A Three-Helix Minibinder on a Mostly Helical Protein Surface

The target is putative member c, from Bilateria, and the sequence used here may be one domain of it. The surface the binder covers is built mainly from helices, with loops and a little strand at its edges. Much of it is greasy, lined with leucine, isoleucine, valine and phenylalanine. Tyrosines add aromatic surface that can also form hydrogen bonds, and arginines bring positive charge. A binder therefore has to pair hydrophobic side chains with the greasy ground and place polar or charged ones where the target can answer them. All the structures, contacts and outcomes described here are computed by models; none has been measured.

Target sequence: MDVASTVAYFYPRLLPLHDVDVDAVDLPVALRCTAEKVREDGVYLLENGIHMFMWIGMAVDPDFLQNVFAQPVAVRIDIDKTALLELNTPISRRVRDIVARVRAERQRCMRLTLVRQGDKMELVFRQFLVEDRHGEASPSYVDFLCHLHKEIRNLLS

Starting binder sequence: SPGLKKLVKILERLIEQLDKIHKSPELDPKEEEEFHETQGEFMNLLIDLVKEGEDLKILLRMLRIFIAITNRYKKIMEKKIAKEEARN

Here is the predicted structure of the unmutated complex.
Amino acid sequence: MDVASTVAYFYPRLLPLHDVDVDAVDLPVALRCTAEKVREDGVYLLENGIHMFMWIGMAVDPDFLQNVFAQPVAVRIDIDKTALLELNTPISRRVRDIVARVRAERQRCMRLTLVRQGDKMELVFRQFLVEDRHGEASPSYVDFLCHLHKEIRNLLS
Amino acid sequence: SPGLKKLVKILERLIEQLDKIHKSPELDPKEEEEFHETQGEFMNLLIDLVKEGEDLKILLRMLRIFIAITNRYKKIMEKKIAKEEARN
């Protein structure tokens, strides 16, 4: 696994798709990997070098859904499909290009999993939002700080 | 390595900011913005050091520390928000 894929494994890329410039060639700028960046009116690609998810909000602009998924509302999208439709719209081509380029960056062909807001797979998707992880039994704040200071001393000693 | 030392200083700054936020009695949007800016600085430098071929094992350990700090920050913020809502 190359270096970029290893970093993505530990801190996945969260790429917004709903507001991309259809004429641009570069990948959109990655968001911080947290649910706070995931809006109900947005569509996002999350990938970690092994898994690739496309999260679809329930309040996404109907024009986007129609031009990418051929459906006017999120509830009608067939999330069991593993390939994007090849519609002749600028946004469909842009989204497919983004997915293809993320795949080309990895040493494996990542399967695209569609995740609709509110469906069971959303729980799996949320596990990859690494900034949101809370331990079940969290240490006290003082113990947490002590642990961090010890870890930092050990990094450079 | 100067790059690794700089990244450690950013982690130390995040811990200082976290402690300040933890000790503050109320929500302060400026403290939150500064924390988020420092998070961005960490990630940008981390990515640059990965591209420059720095020791991946050390970088991943620093990334784990960053994630832990961020997780605790969210827990602290959740408590502050709940306290502010209860005061209404």

The starting binder, the first baseline, is an 88-residue bundle of three helices. Helix 1 runs along the target's last helix, with V8 on L156, E12 on I152 and I15 on L148, and reaches Y141 through D19 and H22. Helix 2 places V50 on V3 and V7. Helix 3 supplies most of the contacts, from L56 near V3 and T6 to I76 at Y141. Each design below is compared with the baseline of its moment.

The design R61I changes one residue in helix 3, and it is expected to hurt badly. In the baseline, the binder's R61 lies against the target's L155. The model gives no trustworthy placement for I61, so its new contacts cannot be read. A greasy side chain should tolerate a leucine neighbor, so this contact alone does not explain the result; isoleucine's shorter reach may matter. The baseline keeps R61.

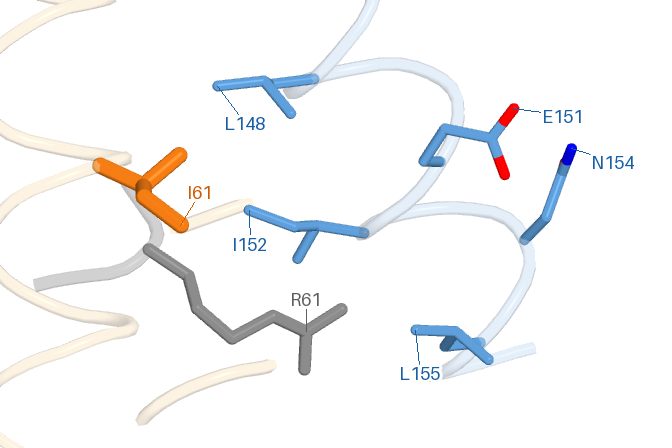
Close-up of R61I, with the binder's old side chain in gray, the new one in orange, and target residues including L155 and E151 in blue. These views use one predicted model apiece and draw its polar contacts as dashes; some don't hold up in repeat predictions, and the text doesn't count them.

L18P/H22I makes two changes in helix 1. This design is much less likely to bind, by the model. L18 makes only slight contact with the target's Y141 and F144, while H22 rests on Y141. Neither replacement has a reliable modelled position. Proline fits poorly inside a helix, so L18P may disturb helix 1 itself, though the pair cannot be separated. Both changes are dropped.

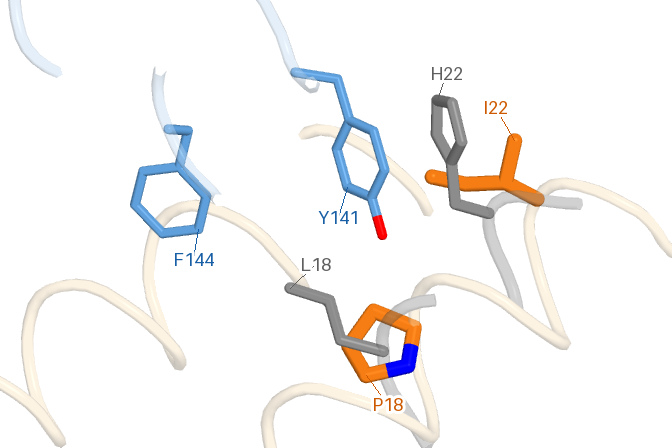
Close-up of L18P/H22I laid onto the earlier design's pose, near the target's Y141 and F144.

H22F/R61T joins a change in helix 1 to one in helix 3, and its predicted binding is reduced. The baseline has H22 against Y141 and R61 against L155. For F22 and T61 the model settles on no dependable interface. Threonine is much shorter than arginine, which may weaken the cover over L155, but the share of each change is unknown. The baseline stands.

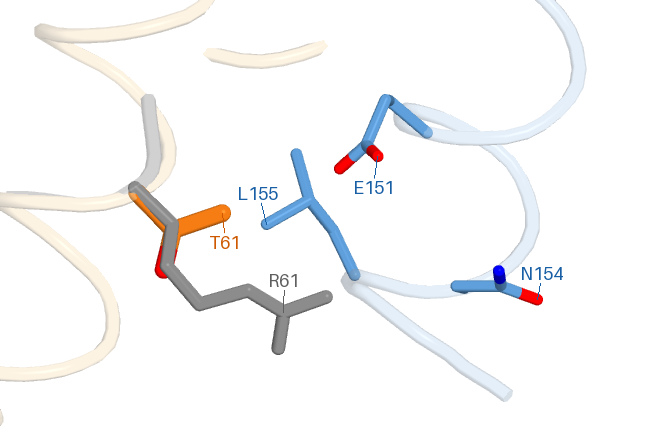
Close-up of R61T from the design H22F/R61T, laid onto the earlier pose, near the target's E151, N154 and L155.

H22Y/N71V again pairs helix 1 with helix 3. It is expected to hurt, by a plain margin. H22 sits on Y141, and the side chain of N71 hydrogen-bonds to the backbone of the target's V130, E131 and R133, also lying against R133. Valine cannot make such hydrogen bonds, but the contacts of the new pair are not confidently modelled, and the cause remains open. H22 and N71 stay.

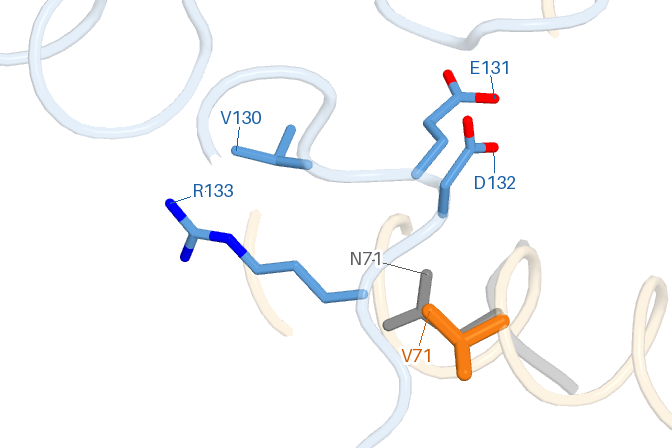
Close-up of N71V from the design H22Y/N71V, near the target's V130, E131, D132 and R133.

With V8H/R72A, which alters helix 1 and helix 3, the design is less likely to bind, by the model. V8 covers L156. R72 hydrogen-bonds through its side chain to the backbone of P139 and lies along F144. Where H8 and A72 would end up is not predicted with confidence. Alanine can neither form that side-chain hydrogen bond nor reach as far, a possible reason for the drop, although V8H may contribute. Neither change is kept.

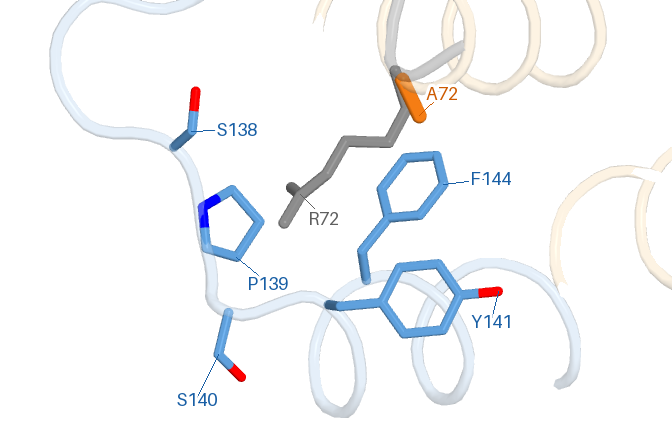
Close-up of R72A from the design V8H/R72A, laid onto the earlier pose, near the target's P139, S138 and F144.

L18A/K74L trims a leucine in helix 1 and removes a charge in helix 3. Predicted binding is greatly reduced. L18 touches Y141 and F144 only lightly. K74 has more to lose: it forms salt bridges with the target's E36 and D132 and a hydrogen bond to T34, though it also sits near the like-charged R32. The variant's own interface is too uncertain to interpret. Leucine cannot replace a salt bridge, which may be part of the cost. The baseline is unchanged.

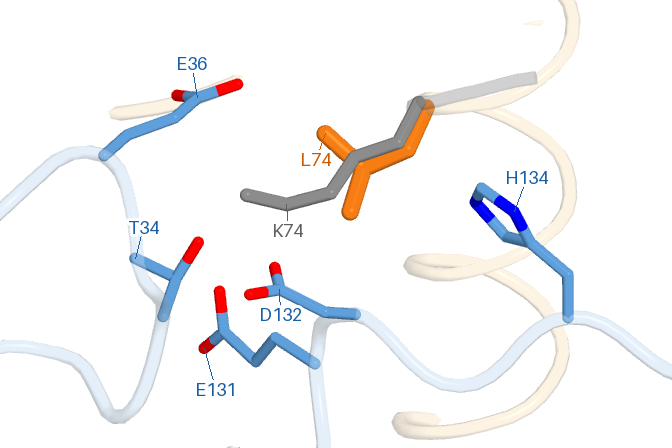
Close-up of K74L from the design L18A/K74L, laid onto the earlier pose, near the target's T34, E36 and D132.

D19Y/I65V changes helix 1 and helix 3 together, and it is expected to hurt badly. D19 hydrogen-bonds to Y141 and lies against it, while I65 fills space beside E151 and L155. The model is not sure how Y19 and V65 would meet the target. Tyrosine lacks aspartate's negative charge, which may matter beside Y141, but the smaller V65 could equally be involved. D19 and I65 remain.

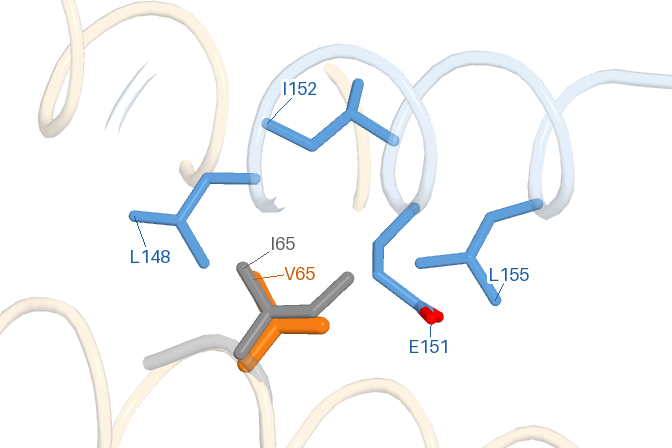
Close-up of I65V from the design D19Y/I65V, near the target's L148, E151, I152 and L155.

V50Y/R61K puts a large aromatic residue in helix 2 and a different positive residue in helix 3. By the model, this design is much less likely to bind. V50 nestles against V3 and V7, and R61 covers L155. No firm contacts are predicted for the replacements. Tyrosine is far bulkier than valine and may crowd this small greasy site, though R61K is not cleared of blame. Both changes are set aside.

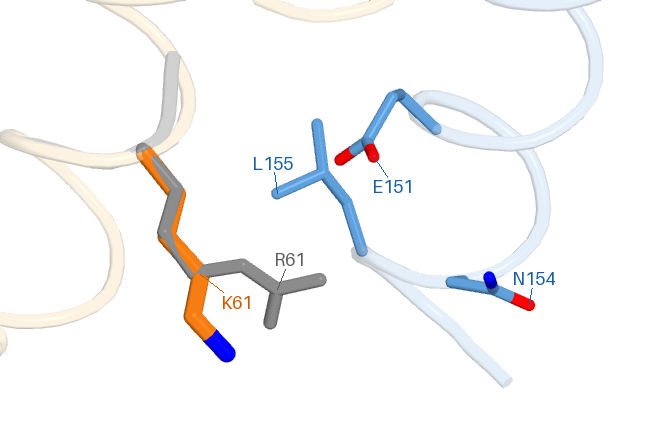
Close-up of R61K from the design V50Y/R61K, laid onto the earlier pose, near the target's E151, N154 and L155.

I15V/I69L exchanges one greasy side chain for another in helix 1 and again in helix 3. Predicted binding is improved, by a plain margin. Both original isoleucines lie on L148. V15 makes only light contact with L145, L148, H149 and I152, whereas L69 still rests firmly on L148. Elsewhere I65 gains I152, and K74 moves out of reach of the like-charged R32. Keeping both positions hydrophobic suits L148, but which change helps is not shown. V15 and L69 both enter the baseline.

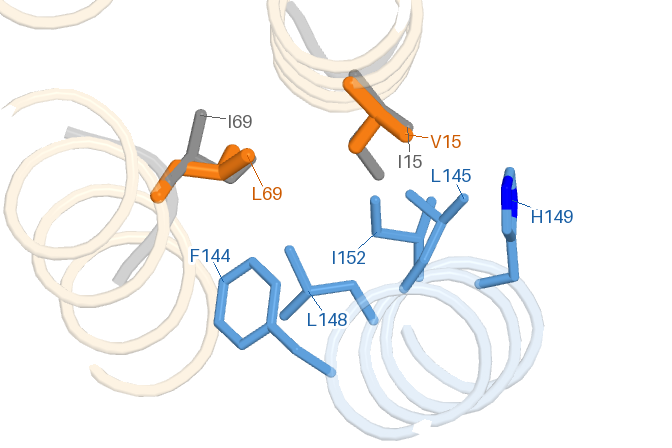
Close-up of I15V/I69L near the target's L145, L148, H149 and I152.

L69Y acts on that same helix 3 position by itself, and it is expected to hurt badly. L69 covers L148 in the baseline; the contacts of Y69 cannot be modelled with confidence. Tyrosine is larger and carries a polar hydroxyl, so it may fit less well against a leucine. The baseline keeps L69.

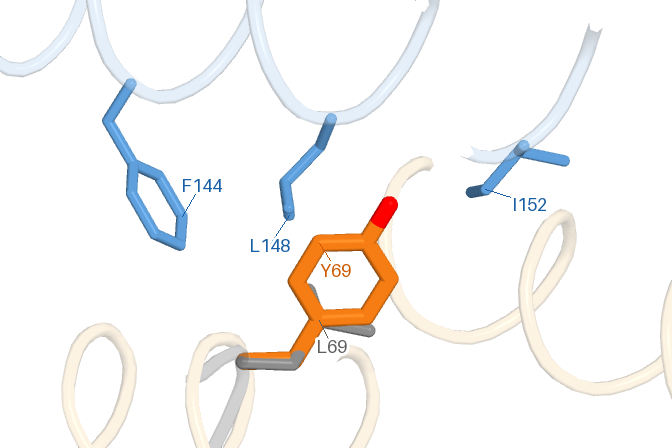
Close-up of L69Y laid onto the earlier design's pose, near the target's F144, L148 and I152.

L56W enlarges a greasy residue in helix 3. Predicted binding is greatly reduced. L56 lies beside V3 and T6, near the start of the target chain. W56 has no well-defined predicted interface. Its extra bulk is the likeliest culprit, since tryptophan is hydrophobic too. L56 stays in place.

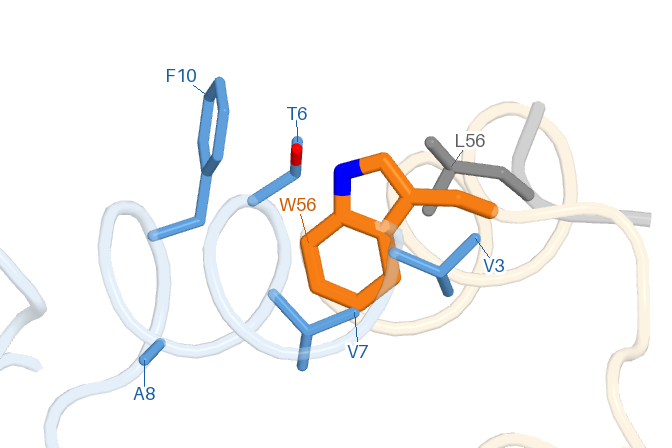
Close-up of L56W laid onto the earlier design's pose, near the target's V3, T6, V7, A8 and F10.

N71Y is a single change in helix 3, and it is much more likely to bind, by the model. N71 gives up its hydrogen bonds to the backbone of V130, E131 and R133, yet Y71 holds no steady contact with the target in return. Instead, the whole predicted pose shifts. The binder's E33 gains a salt bridge with R108, and H36 hydrogen-bonds to R108 and lies against it. Q39 loses R32, and M43 loses Y11. The new pairing of opposite charges may help, but the contacts do not show how Y71 brings about the shift. They do suggest that losing N71's hydrogen bonds is not harmful in itself. Y71 joins the baseline.

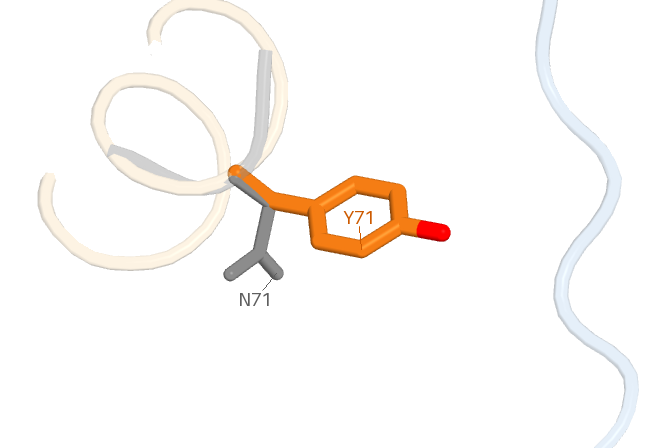
Close-up of N71Y with the old binder laid onto the new pose, where no target residue is close enough to be drawn.

L11M/H22F changes two residues in helix 1 and is expected to hurt badly. L11 grazes I152 and L155; H22 rests on Y141. The predicted pose is too doubtful to show what M11 and F22 do. Methionine is still greasy and phenylalanine still aromatic, so the known contacts do not account for so large a fall. The baseline is retained.

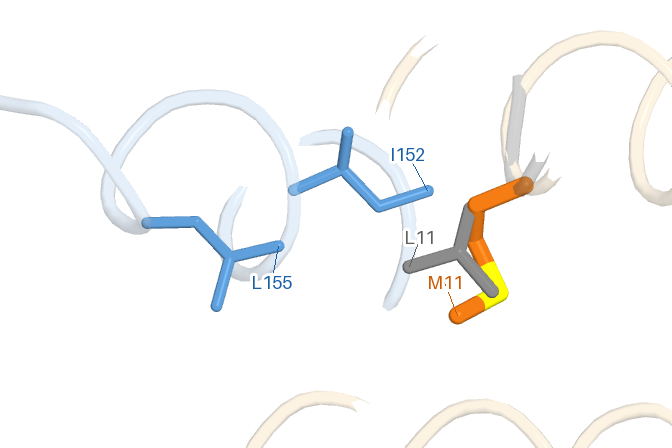
Close-up of L11M from the design L11M/H22F, laid onto the earlier pose, near the target's I152 and L155.

R64L/I76L places two leucines in helix 3. Its predicted binding is greatly reduced. R64 has only a slight contact with Q127, and I76 lies on Y141. Neither L64 nor L76 is positioned reliably by the model. Isoleucine and leucine are close in size and polarity, and R64 does little at the interface, so the contacts leave this result unexplained. R64 and I76 are kept.

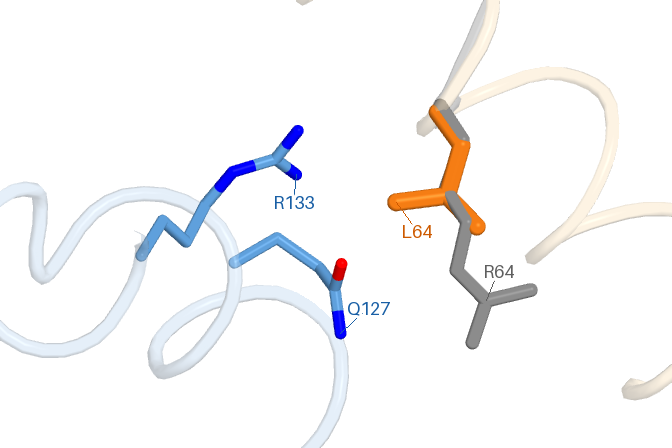
Close-up of R64L from the design R64L/I76L, laid onto the earlier pose, near the target's Q127 and R133.

V8F/D19T alters two positions in helix 1, and by the model it is much less likely to bind. In the shifted pose V8 covers both L155 and L156, and D19 hydrogen-bonds to Y141. The variant's contacts remain unresolved. Like the tyrosine tried earlier at position 19, threonine lacks aspartate's charge, which may matter, but the larger F8 could also be at fault. The baseline holds V8 and D19.

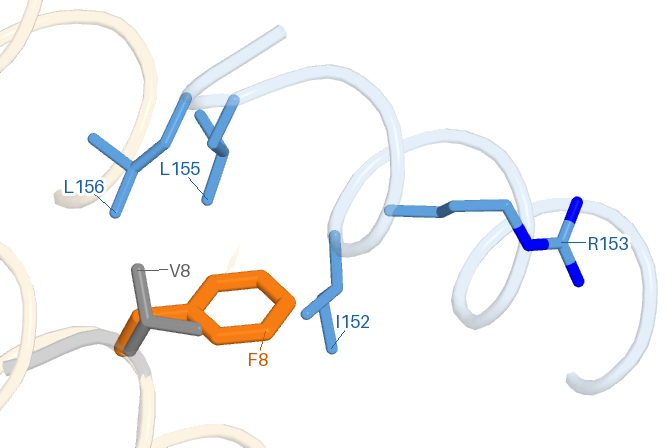
Close-up of V8F from the design V8F/D19T, laid onto the earlier pose, near the target's I152, L155 and L156.

V8K/N44D introduces a positive residue in helix 1 and a negative one in helix 2. The pair is expected to help, by a plain margin. V8 covers L155 and L156; K8 lies along I152 and L156 instead. N44 hydrogen-bonds to R111 and rests on it, while D44 forms a salt bridge with R111 and a hydrogen bond to it through its own backbone. I47 also gains R111, L60 gains Q127 and M62 gains L156, whereas H36 loses its hydrogen bond to R108 and I58 loses L155. Aspartate's charge complements arginine, a plausible source of the gain, but the two changes are not tested apart. K8 and D44 are carried forward.

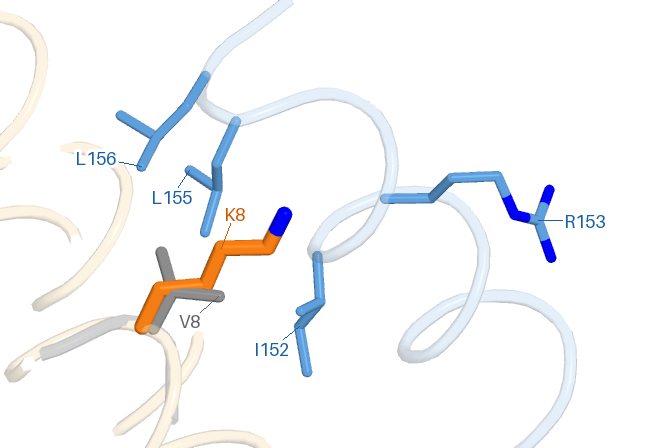
Close-up of V8K from the design V8K/N44D, near the target's I152, R153, L155 and L156.

M77I shortens a greasy side chain in helix 3, and predicted binding is reduced. M77 lies on V7, which I77 only brushes. Contacts elsewhere go too: H36 leaves Y9, I47 leaves R111, and K75 loses its hydrogen bond to S138. Isoleucine's shorter reach may explain the weaker hold on V7. M77 stays.

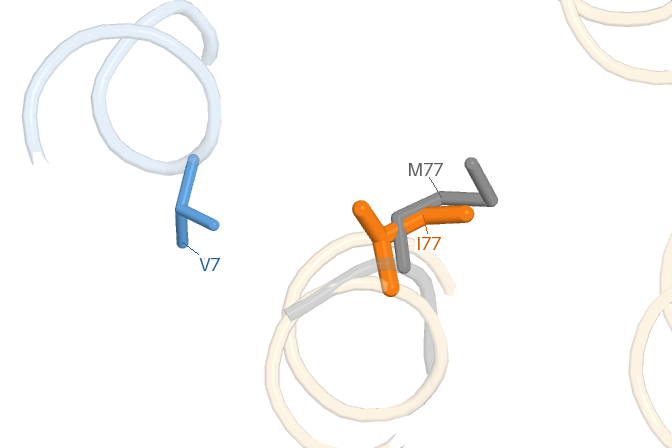
Close-up of M77I near the target's V7.

L27P/M77I combines that change with a proline in the loop after helix 1. Predicted binding is essentially unchanged. L27 rests on V3, while P27 makes only a light touch on T6. Here I77 lies on A8 rather than V7. The cost predicted for M77I alone does not appear in this pairing, so its effect seems to depend on its surroundings; the contacts do not say why. With no gain, neither change is adopted.

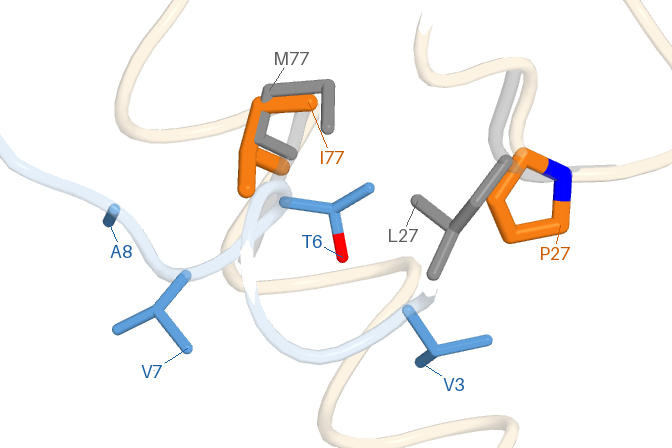
Close-up of L27P/M77I near the target's V3, T6, V7 and A8.

The overall best is therefore the baseline carrying V8K, I15V, N44D, I69L and N71Y. By the model it is much more likely to bind than the starting design, and its predicted interface is confident.

Final binder sequence: SPGLKKLKKILERLVEQLDKIHKSPELDPKEEEEFHETQGEFMDLLIDLVKEGEDLKILLRMLRIFIALTYRYKKIMEKKIAKEEARN

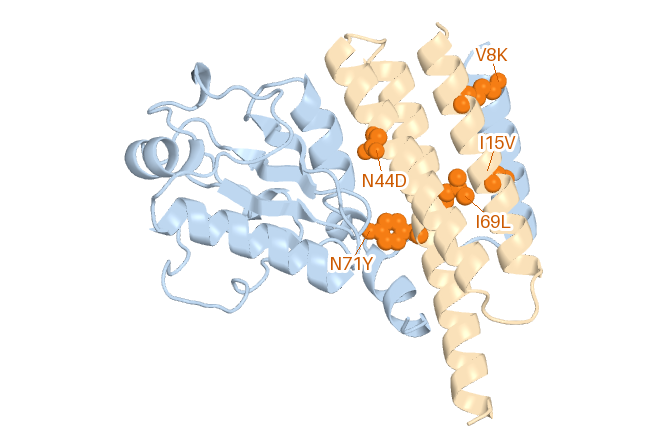
The whole final complex, with the target in pale blue, the binder in pale orange, and the side chains that differ from the start as orange spheres.

What does this target want from a binder? The predictions favor greasy side chains of the right size along its helices. Leucine at position 69 suits L148, where tyrosine alone is expected to hurt badly. In the final model L60, L63 and I67 cover the ground around V124, Q127 and F128, although none of them was varied. Near the start of the target chain, bulk is a risk: L56W is strongly disfavored, and V50Y fares badly alongside R61K. Methionine at 77 is the safer choice against V7, since isoleucine lowers predicted binding alone but not when joined to L27P.

Charge is favored where the target can answer it. Acidic residues at 33, 44 and 48 face the arginines R108 and R111 in the final model, though the gain that came with D44 is shared with K8. Lysine at 8 can lie along I152 and L156, while histidine and phenylalanine there appear only in disfavored pairs. Arginine is the best-supported choice at 61, beside L155: isoleucine alone is strongly disfavored, and threonine and lysine do poorly in pairs. Keeping R72 for P139 and F144, and D19 and H22 for Y141, is also prudent, but their replacements were tested only in company.

Position 71 carries a different lesson. Tyrosine there is strongly favored without touching the target steadily, so a residue can matter through the pose it accompanies. The predictions advise against proline within helix 1, oversized aromatics in snug greasy sites, and giving up arginine at 61, with the proline warning resting on a paired change.